The target is a DUF3052 domain-containing protein from Actinomycetes.

Target sequence: MGSGIVGRAGYSGTPLARKLGVKPGHRLVILAAPPGWAVPELPEGVEPVHIPDLRTDGTDGTATGDGGDGGGLAAIDVCVAFCRREVDVHAAVAAVAEAIRPAGALWIAWPRRAAGHRSDVSENLIREVALPRGLVDTKVAALDENWSGLKVVWRREHR

Starting binder: QDYVILRFKTREAMVAAMRKYYDRIGVDFDEDEVFEDEDPEVTAWYDEETGRYYFRQDKYSLEVQ

Folding the sequences together gives this model.
């Protein structure tokens, strides 16, 4: 199982949760992660939600249109969405952008090139998708040996 | 080339430049998220060979100004 205690080569001593900006009581949502991937040592009060599909937008069984407690992707403080192809980036931004308003963050993760992975996802592609919507990238980091991440947030003027 | 790399003698100078940059693009800056990573594709790092701190600014973000 991929719960690997992977060596810290290539990372600072900062725990991943702090790198992602996860704080006590935050709502953390993880989309389409590889099997066994998780953020270790989460702060108190954080119970992460793992969703296996980027296309999930909280519409399960609510065809009636009643405004009940859907519990979908609303009010997310930190989201990590794993993207392997361009279509995944579009899906992740579409599903998550409004849910992180006003002060939440979306980390788009893609296969890390320094580890030898290939993908049509790049920093520039993520920016091309996110910037026109009013999001802005703030930070690039390696999330682990296999995944790079780009953090996007709403600009103050679009919150 | 889609970015500019700035170089600084001290961490304090790098953090000051980062704060100015993020304020300019309208984003809150959290200094606690700044770290020196060994991955060359990170936003900010320290290089032991040069003794310098580096901050990468993306040109697309600059053009939003």
């Amino acid at each position: 199982m991929g719960s690997g205690i992977v060596g810290r080569a290539g990372y600072s001593g900062t725990p991943l949760a702090r790198k992602l900006g996860v704080k006590p009581g935050h709502r953390l949502v993880i989309l389409a992660a590889p099997p066994g991937w998780a953020v270790p040592e989460l702060p108190e009060g954080v119970e992460p939600v793992h969703i296996p599909d980027l296309r999930t937008d909280g519409t399960d069984g609510t065809a009636t249109g009643d405004g009940g407690d859907g519990g979908g992707l609303a009010a997310i403080d930190v989201c990590v969405a794993f993207c392997r192809r361009e279509v995944d980036v579009h899906a992740a931004v579409a599903a998550v952008a409004e849910a992180i308003r006003p002060a939440g963050a979306l980390w788009i993760a893609w296969p890390r090139r320094a580890a030898g992975h290939r993908s049509d996802v790049s920093e520039n592609l993520i920016r091309e998708v996110a910037l026109p919507r009013g999001l802005v990238d703030t930070k690039v980091a390696a999330l682990d040996e296999n995944w790079s991440g780009l953090k996007v947030v709403w600009r103050r003027e679009h919150r | 080339q889609d970015y500019v790399i700035l170089r600084f003698k001290t961490r304090e100078a790098m953090v000051a430049a980062m704060r100015k940059y993020y304020d300019r693009i309208g984003v809150d800056f959290d200094e606690d998220e700044v770290f020196e990573d060994e991955d060359p594709e990170v936003t900010a790092w320290y290089d032991e060979e040069t003794g310098r701190y580096y901050f990468r600014q993306d040109k697309y973000s600059l053009e939003v100004q």

Every structure and every verdict on binding here comes from prediction, not measurement.

Round 1 makes the binder edit V42N, which is predicted to boost binding. In this loop, valine only grazes target V140, A141 and A142. Asparagine rests against A141 and hydrogen-bonds to the A142 backbone, so its amide probably suits the exposed backbone of this strand. The variant becomes the baseline.

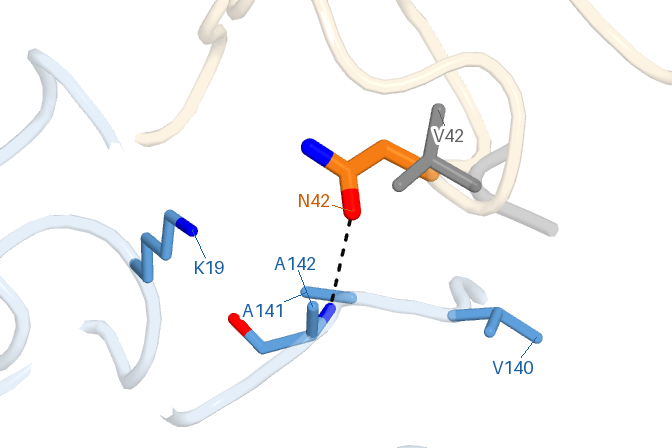
V42N near target K19, V140, A141 and A142, with the old side chain gray, the new one orange and target residues blue. Dashes in these pictures mark polar contacts in a single prediction; some don't hold up in repeat predictions, and the text doesn't count them.

Round 2 tries E48S, and the calculation favors it. The loop glutamate brushes target G2 and S3, while serine has no lasting contact. Elsewhere, binder R11 is no longer close to the like-charged target R18, but binder E33 also loses its salt bridge to target K139, leaving the cause unclear. E48S is carried forward.

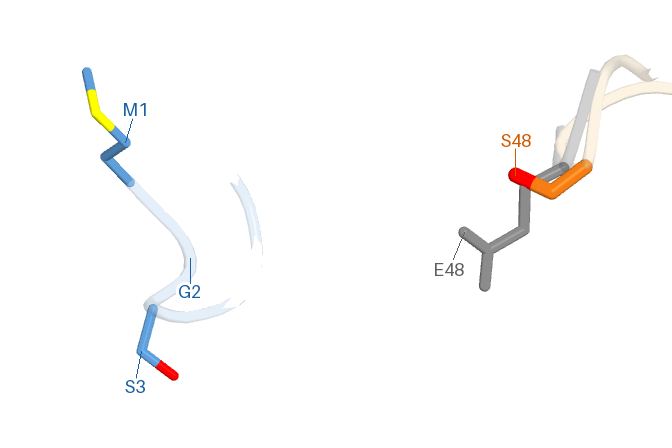
E48S beside target M1, G2 and S3.

Round 3 pairs Q1I with R56V and ranks worse than the baseline. Neither residue at binder position 1 holds a target contact. Binder R56, on the third strand, forms a salt bridge with target E123 while lying near target R127. Valine loses both the attraction and the repulsion, and the pose shifts. This round cannot separate the edits, and both are dropped.

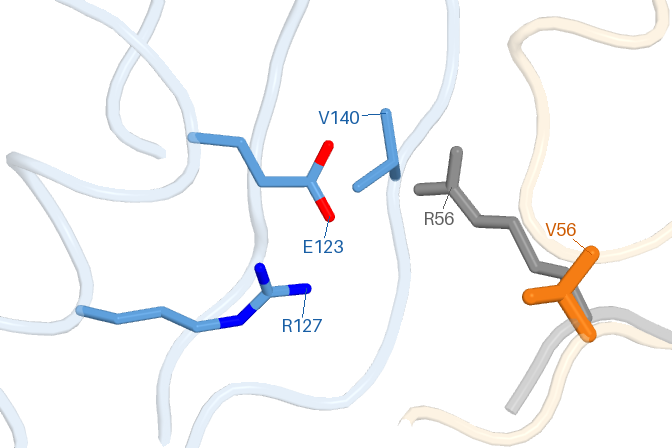
R56V with target E123, R127 and V140.

In round 4, I25E and F35L together are predicted to diminish binding. In the first helix, E25 keeps the backbone hydrogen bond to target R155 and adds a salt bridge with it. Loop residue L35 meets target T14 and R18, where phenylalanine has no steady partner. However, the binder shifts, separating its Y60 from target R127 and its S61 from target D137, which may outweigh the gains. The baseline stands.

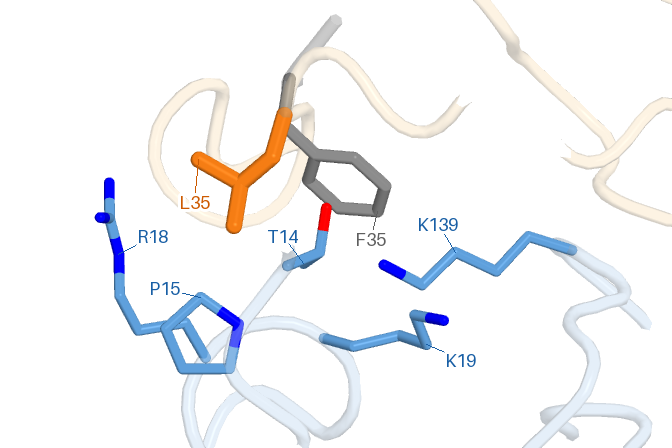
F35L among target T14, P15, R18, K19 and K139.

Round 5 combines the loop edits G26Q and E41M, a pair the calculation disfavors. Q26 preserves glycine's backbone hydrogen bond with target R156 and also touches target E157. M41 gives up a salt bridge to target R112 for a glancing contact with target V140. The lost charge pair is a plausible cost, though neither edit is isolated. Neither is kept.

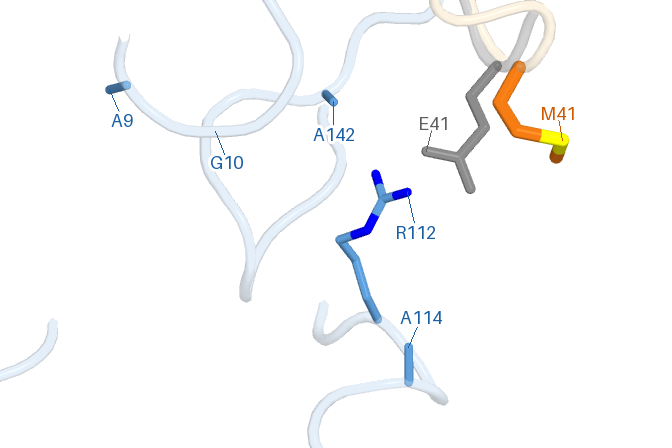
E41M near target R112, A114 and A142.

With V64Q in round 6, the ranking is essentially unchanged. Valine in the binder's second helix lies against target L131, whereas glutamine finds no regular partner. That small hydrophobic contact appears dispensable here. The baseline keeps V64.

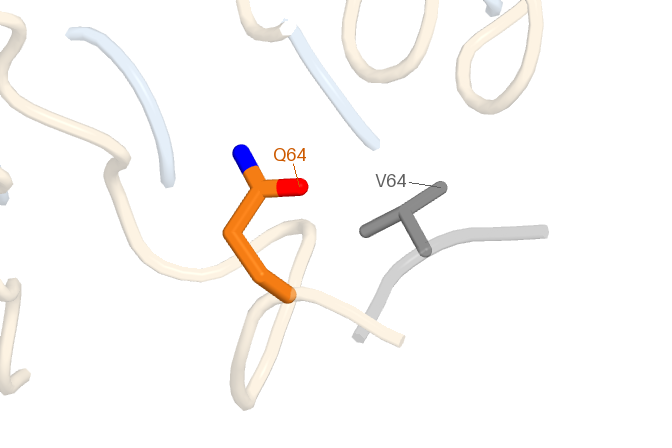
V64Q with the old binder overlaid on the new pose and no target residue close enough to draw.

Round 7 tests Q1I alone, and it is predicted to destabilize the complex. Neither side chain engages the target from this terminal position, so direct contacts do not explain the result. It does mean that the decline in round 3 cannot be assigned to R56V. Q1 stays.

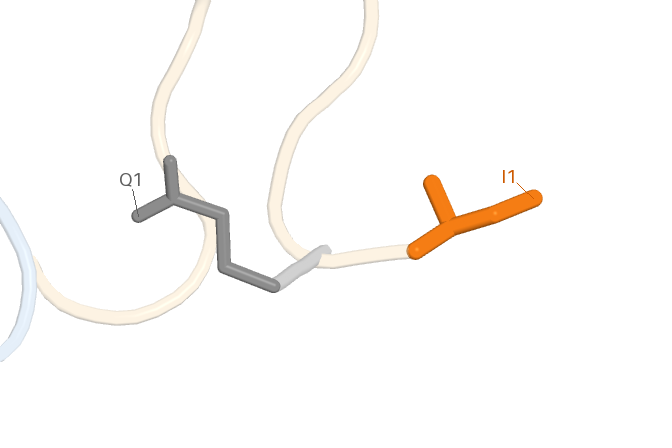
Q1I with the old binder overlaid on the new pose and no target residue within drawing range.

Round 8 introduces F35Y, which ranks about level with the baseline. Phenylalanine has no persistent contact in the baseline model, while tyrosine settles against target K19, K139 and A141. The added contacts bring no clear predicted benefit, and the edit is set aside.

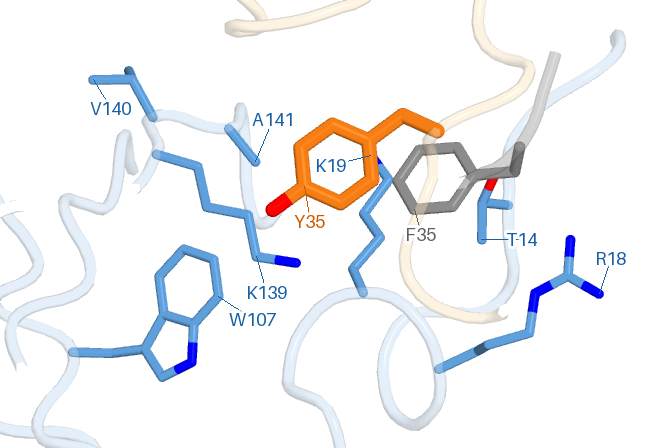
F35Y among target residues including T14, K19, K139 and A141.

Round 9 applies the reversal N42V, and the design ranks far worse. In the current baseline, asparagine only skims target V140 and A141, while valine sits against A141. The result agrees with round 1 in favoring asparagine, but the hydrogen bond seen there is missing from this baseline model, so the contacts do not account for so large a drop. N42 is retained.

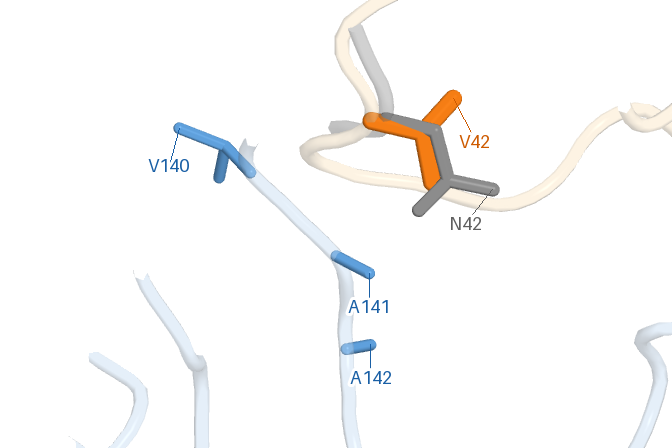
N42V alongside target V140, A141 and A142.

Round 10 brings E33L and D37N, together predicted to diminish binding sharply. Binder E33 touches target G21 and forms a salt bridge with target K151, whereas leucine merely grazes target T138 and K139. Position 37 trades contact with target S12 for packing and a hydrogen bond at target T14. Removing both negative charges from a loop facing several lysines probably hurts, though each edit's share is unknown. Both are discarded.

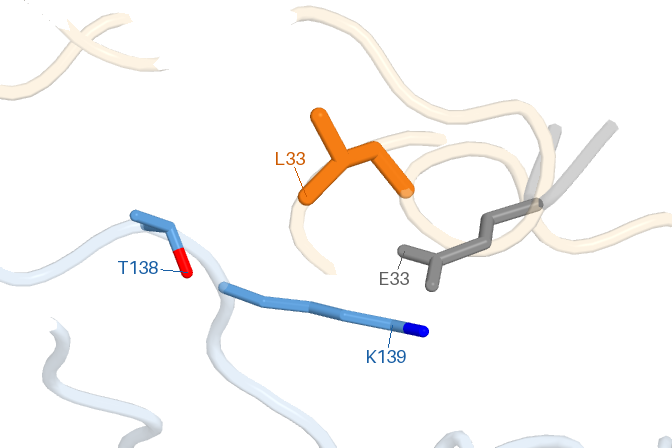
E33L near target T138 and K139, with the old binder overlaid on the new pose.

Round 11 joins T43Y with Y60R, and the calculation strongly favors the result. Loop residue Y43 keeps threonine's contact with target K139 and its backbone-to-backbone hydrogen bond with target V140. It loses the side-chain hydrogen bond to V140 but packs against that residue instead. In the second helix, R60 exchanges tyrosine's contacts with target R127, E128 and L131 for a salt bridge to E128. Broader packing, charge pairing or both could be responsible. Both edits enter the baseline.

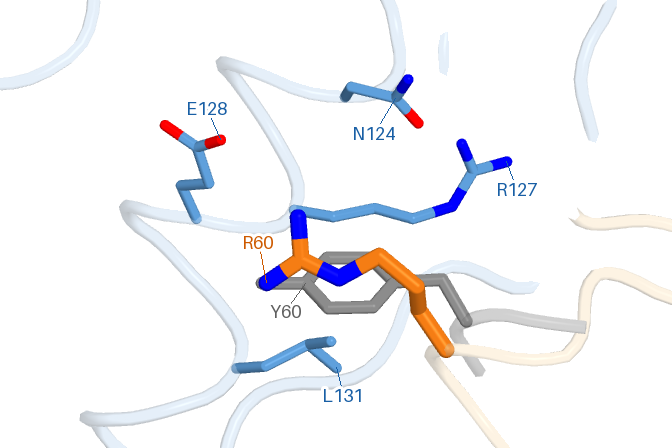
Y60R facing target N124, R127, E128 and L131.

In round 12, F35Y with R60K leaves predicted binding about the same. Binder F35 now lies against target T14, K19 and A141. Tyrosine swaps A141 for target K139 and adds a hydrogen bond to the K19 backbone. K60 maintains the salt bridge to target E128 and touches target L131, suggesting that either positive side chain can serve. The baseline is unchanged.

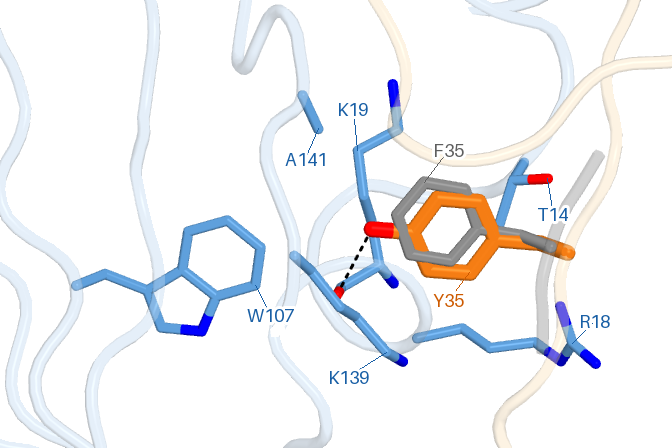
F35Y with target T14, R18, K19, W107, K139 and A141.

Round 13 makes D28S, and the calculation is indifferent. The loop aspartate forms salt bridges with target R156 and R159, while serine scarcely reaches R156. Those charge pairs may add little because water competes for the same groups. D28 remains.

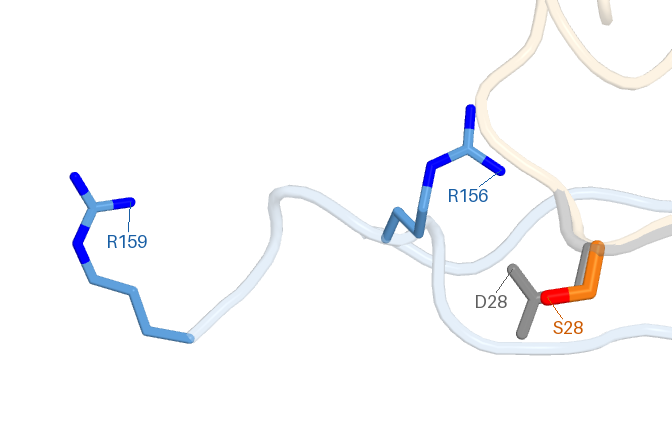
D28S beside target R156 and R159.

Round 14 couples F35E with Y43G and is predicted to destabilize the complex greatly. E35 still touches target T14 and K19, loses target A141 and gains a salt bridge to target K139. G43 loses tyrosine's packing against target K139 and V140, along with the backbone hydrogen bond to V140. Position 43 looks the likelier cause, though the pair cannot establish that. Both edits are rejected.

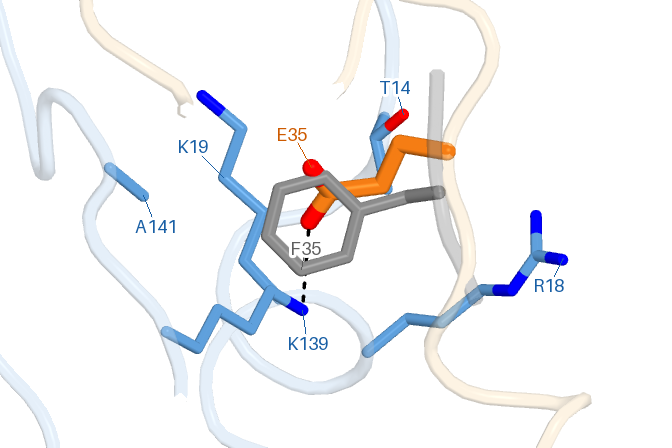
F35E among target T14, R18, K19, K139 and A141.

Y43G on its own, in round 15, ranks far worse than the baseline. The packing and backbone hydrogen bond again disappear, leaving only a faint contact with target V140. This edit is thus enough for a large loss, perhaps because glycine both removes the ring and loosens the loop. Y43 is kept.

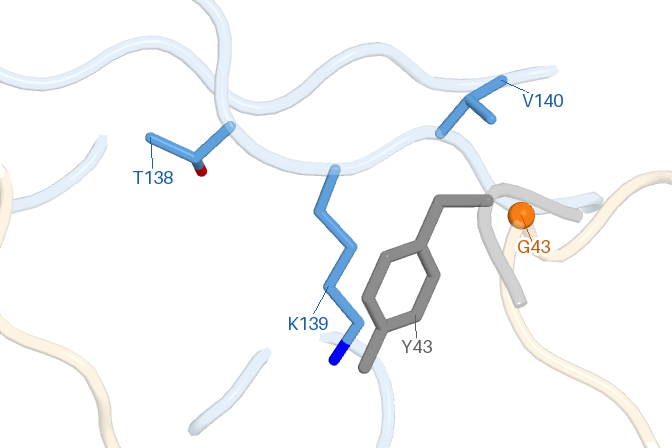
Y43G against target T138, K139 and V140.

Round 16 tries Y43D, which the calculation strongly disfavors. Aspartate retains the backbone pairing with target V140 and contact with target K139. It even adds a salt bridge to K139 and a side-chain hydrogen bond to the V140 backbone. Yet it no longer packs against V140, and binder D37 loses its packing against target G13 and T14. The polar gains apparently cannot replace the ring's nonpolar surface, and the baseline holds.

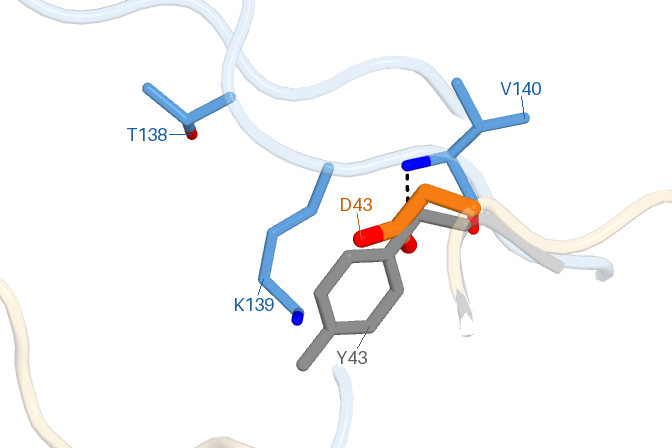
Y43D next to target T138, K139 and V140.

In round 17, Y43Q is predicted to diminish binding, though less severely than glycine or aspartate. Like tyrosine, glutamine packs against target K139 and V140 and pairs with the V140 backbone, to which it adds a side-chain hydrogen bond. Its reach may preserve part of the benefit, with a flexible amide fitting less well than a broad ring. The edit is not adopted.

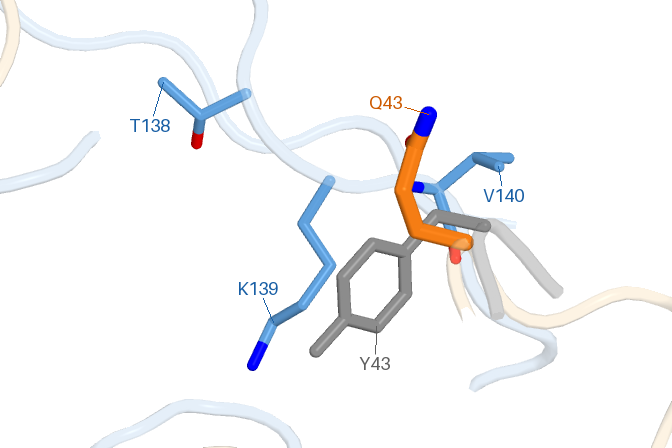
Y43Q with target T138, K139 and V140.

The best design overall is the round 11 baseline, which carries V42N, T43Y, E48S and Y60R. It ranks far better than the start, and its interface is predicted with confidence.

Final binder: QDYVILRFKTREAMVAAMRKYYDRIGVDFDEDEVFEDEDPENYAWYDSETGRYYFRQDKRSLEVQ

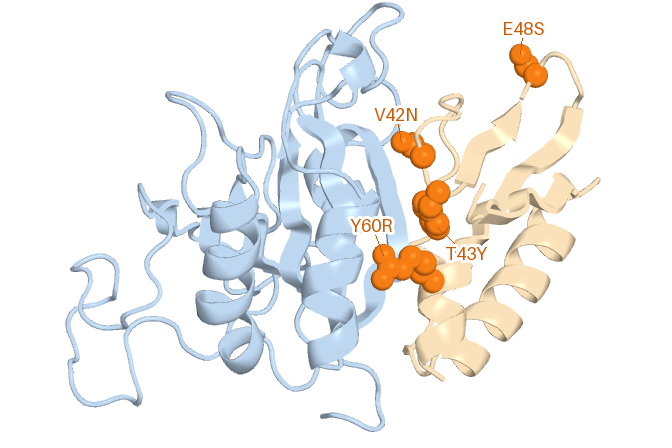
The whole final complex, with the target pale blue, the binder pale orange and side chains that differ from the start as orange spheres.

The predictions favor a binder whose loop lies along the target strand from K139 to A142. Binder position 43 does best with a large aromatic side chain that covers target K139 and V140 while its backbone pairs with V140. Position 42 favors asparagine over valine, possibly because it can hydrogen-bond to the target A142 backbone.

Around this center, the favored design matches charges. Binder E33, D37 and E41 meet target K23, K151, K19 and R112, while arginine or lysine at binder position 60 meets target E128, although the evidence for these positions comes from paired edits. Binder position 35 accepts phenylalanine or tyrosine, and positions 28 and 64 tolerate serine and glutamine, respectively. Binder S48 and Q1 are preferred for reasons the contacts leave open.

The calculations argue against glycine, aspartate or, less strongly, glutamine at binder position 43, against valine at 42, and against neutralizing binder E33 and D37 together. An extra salt bridge is not predicted to make up for lost packing on the target strand.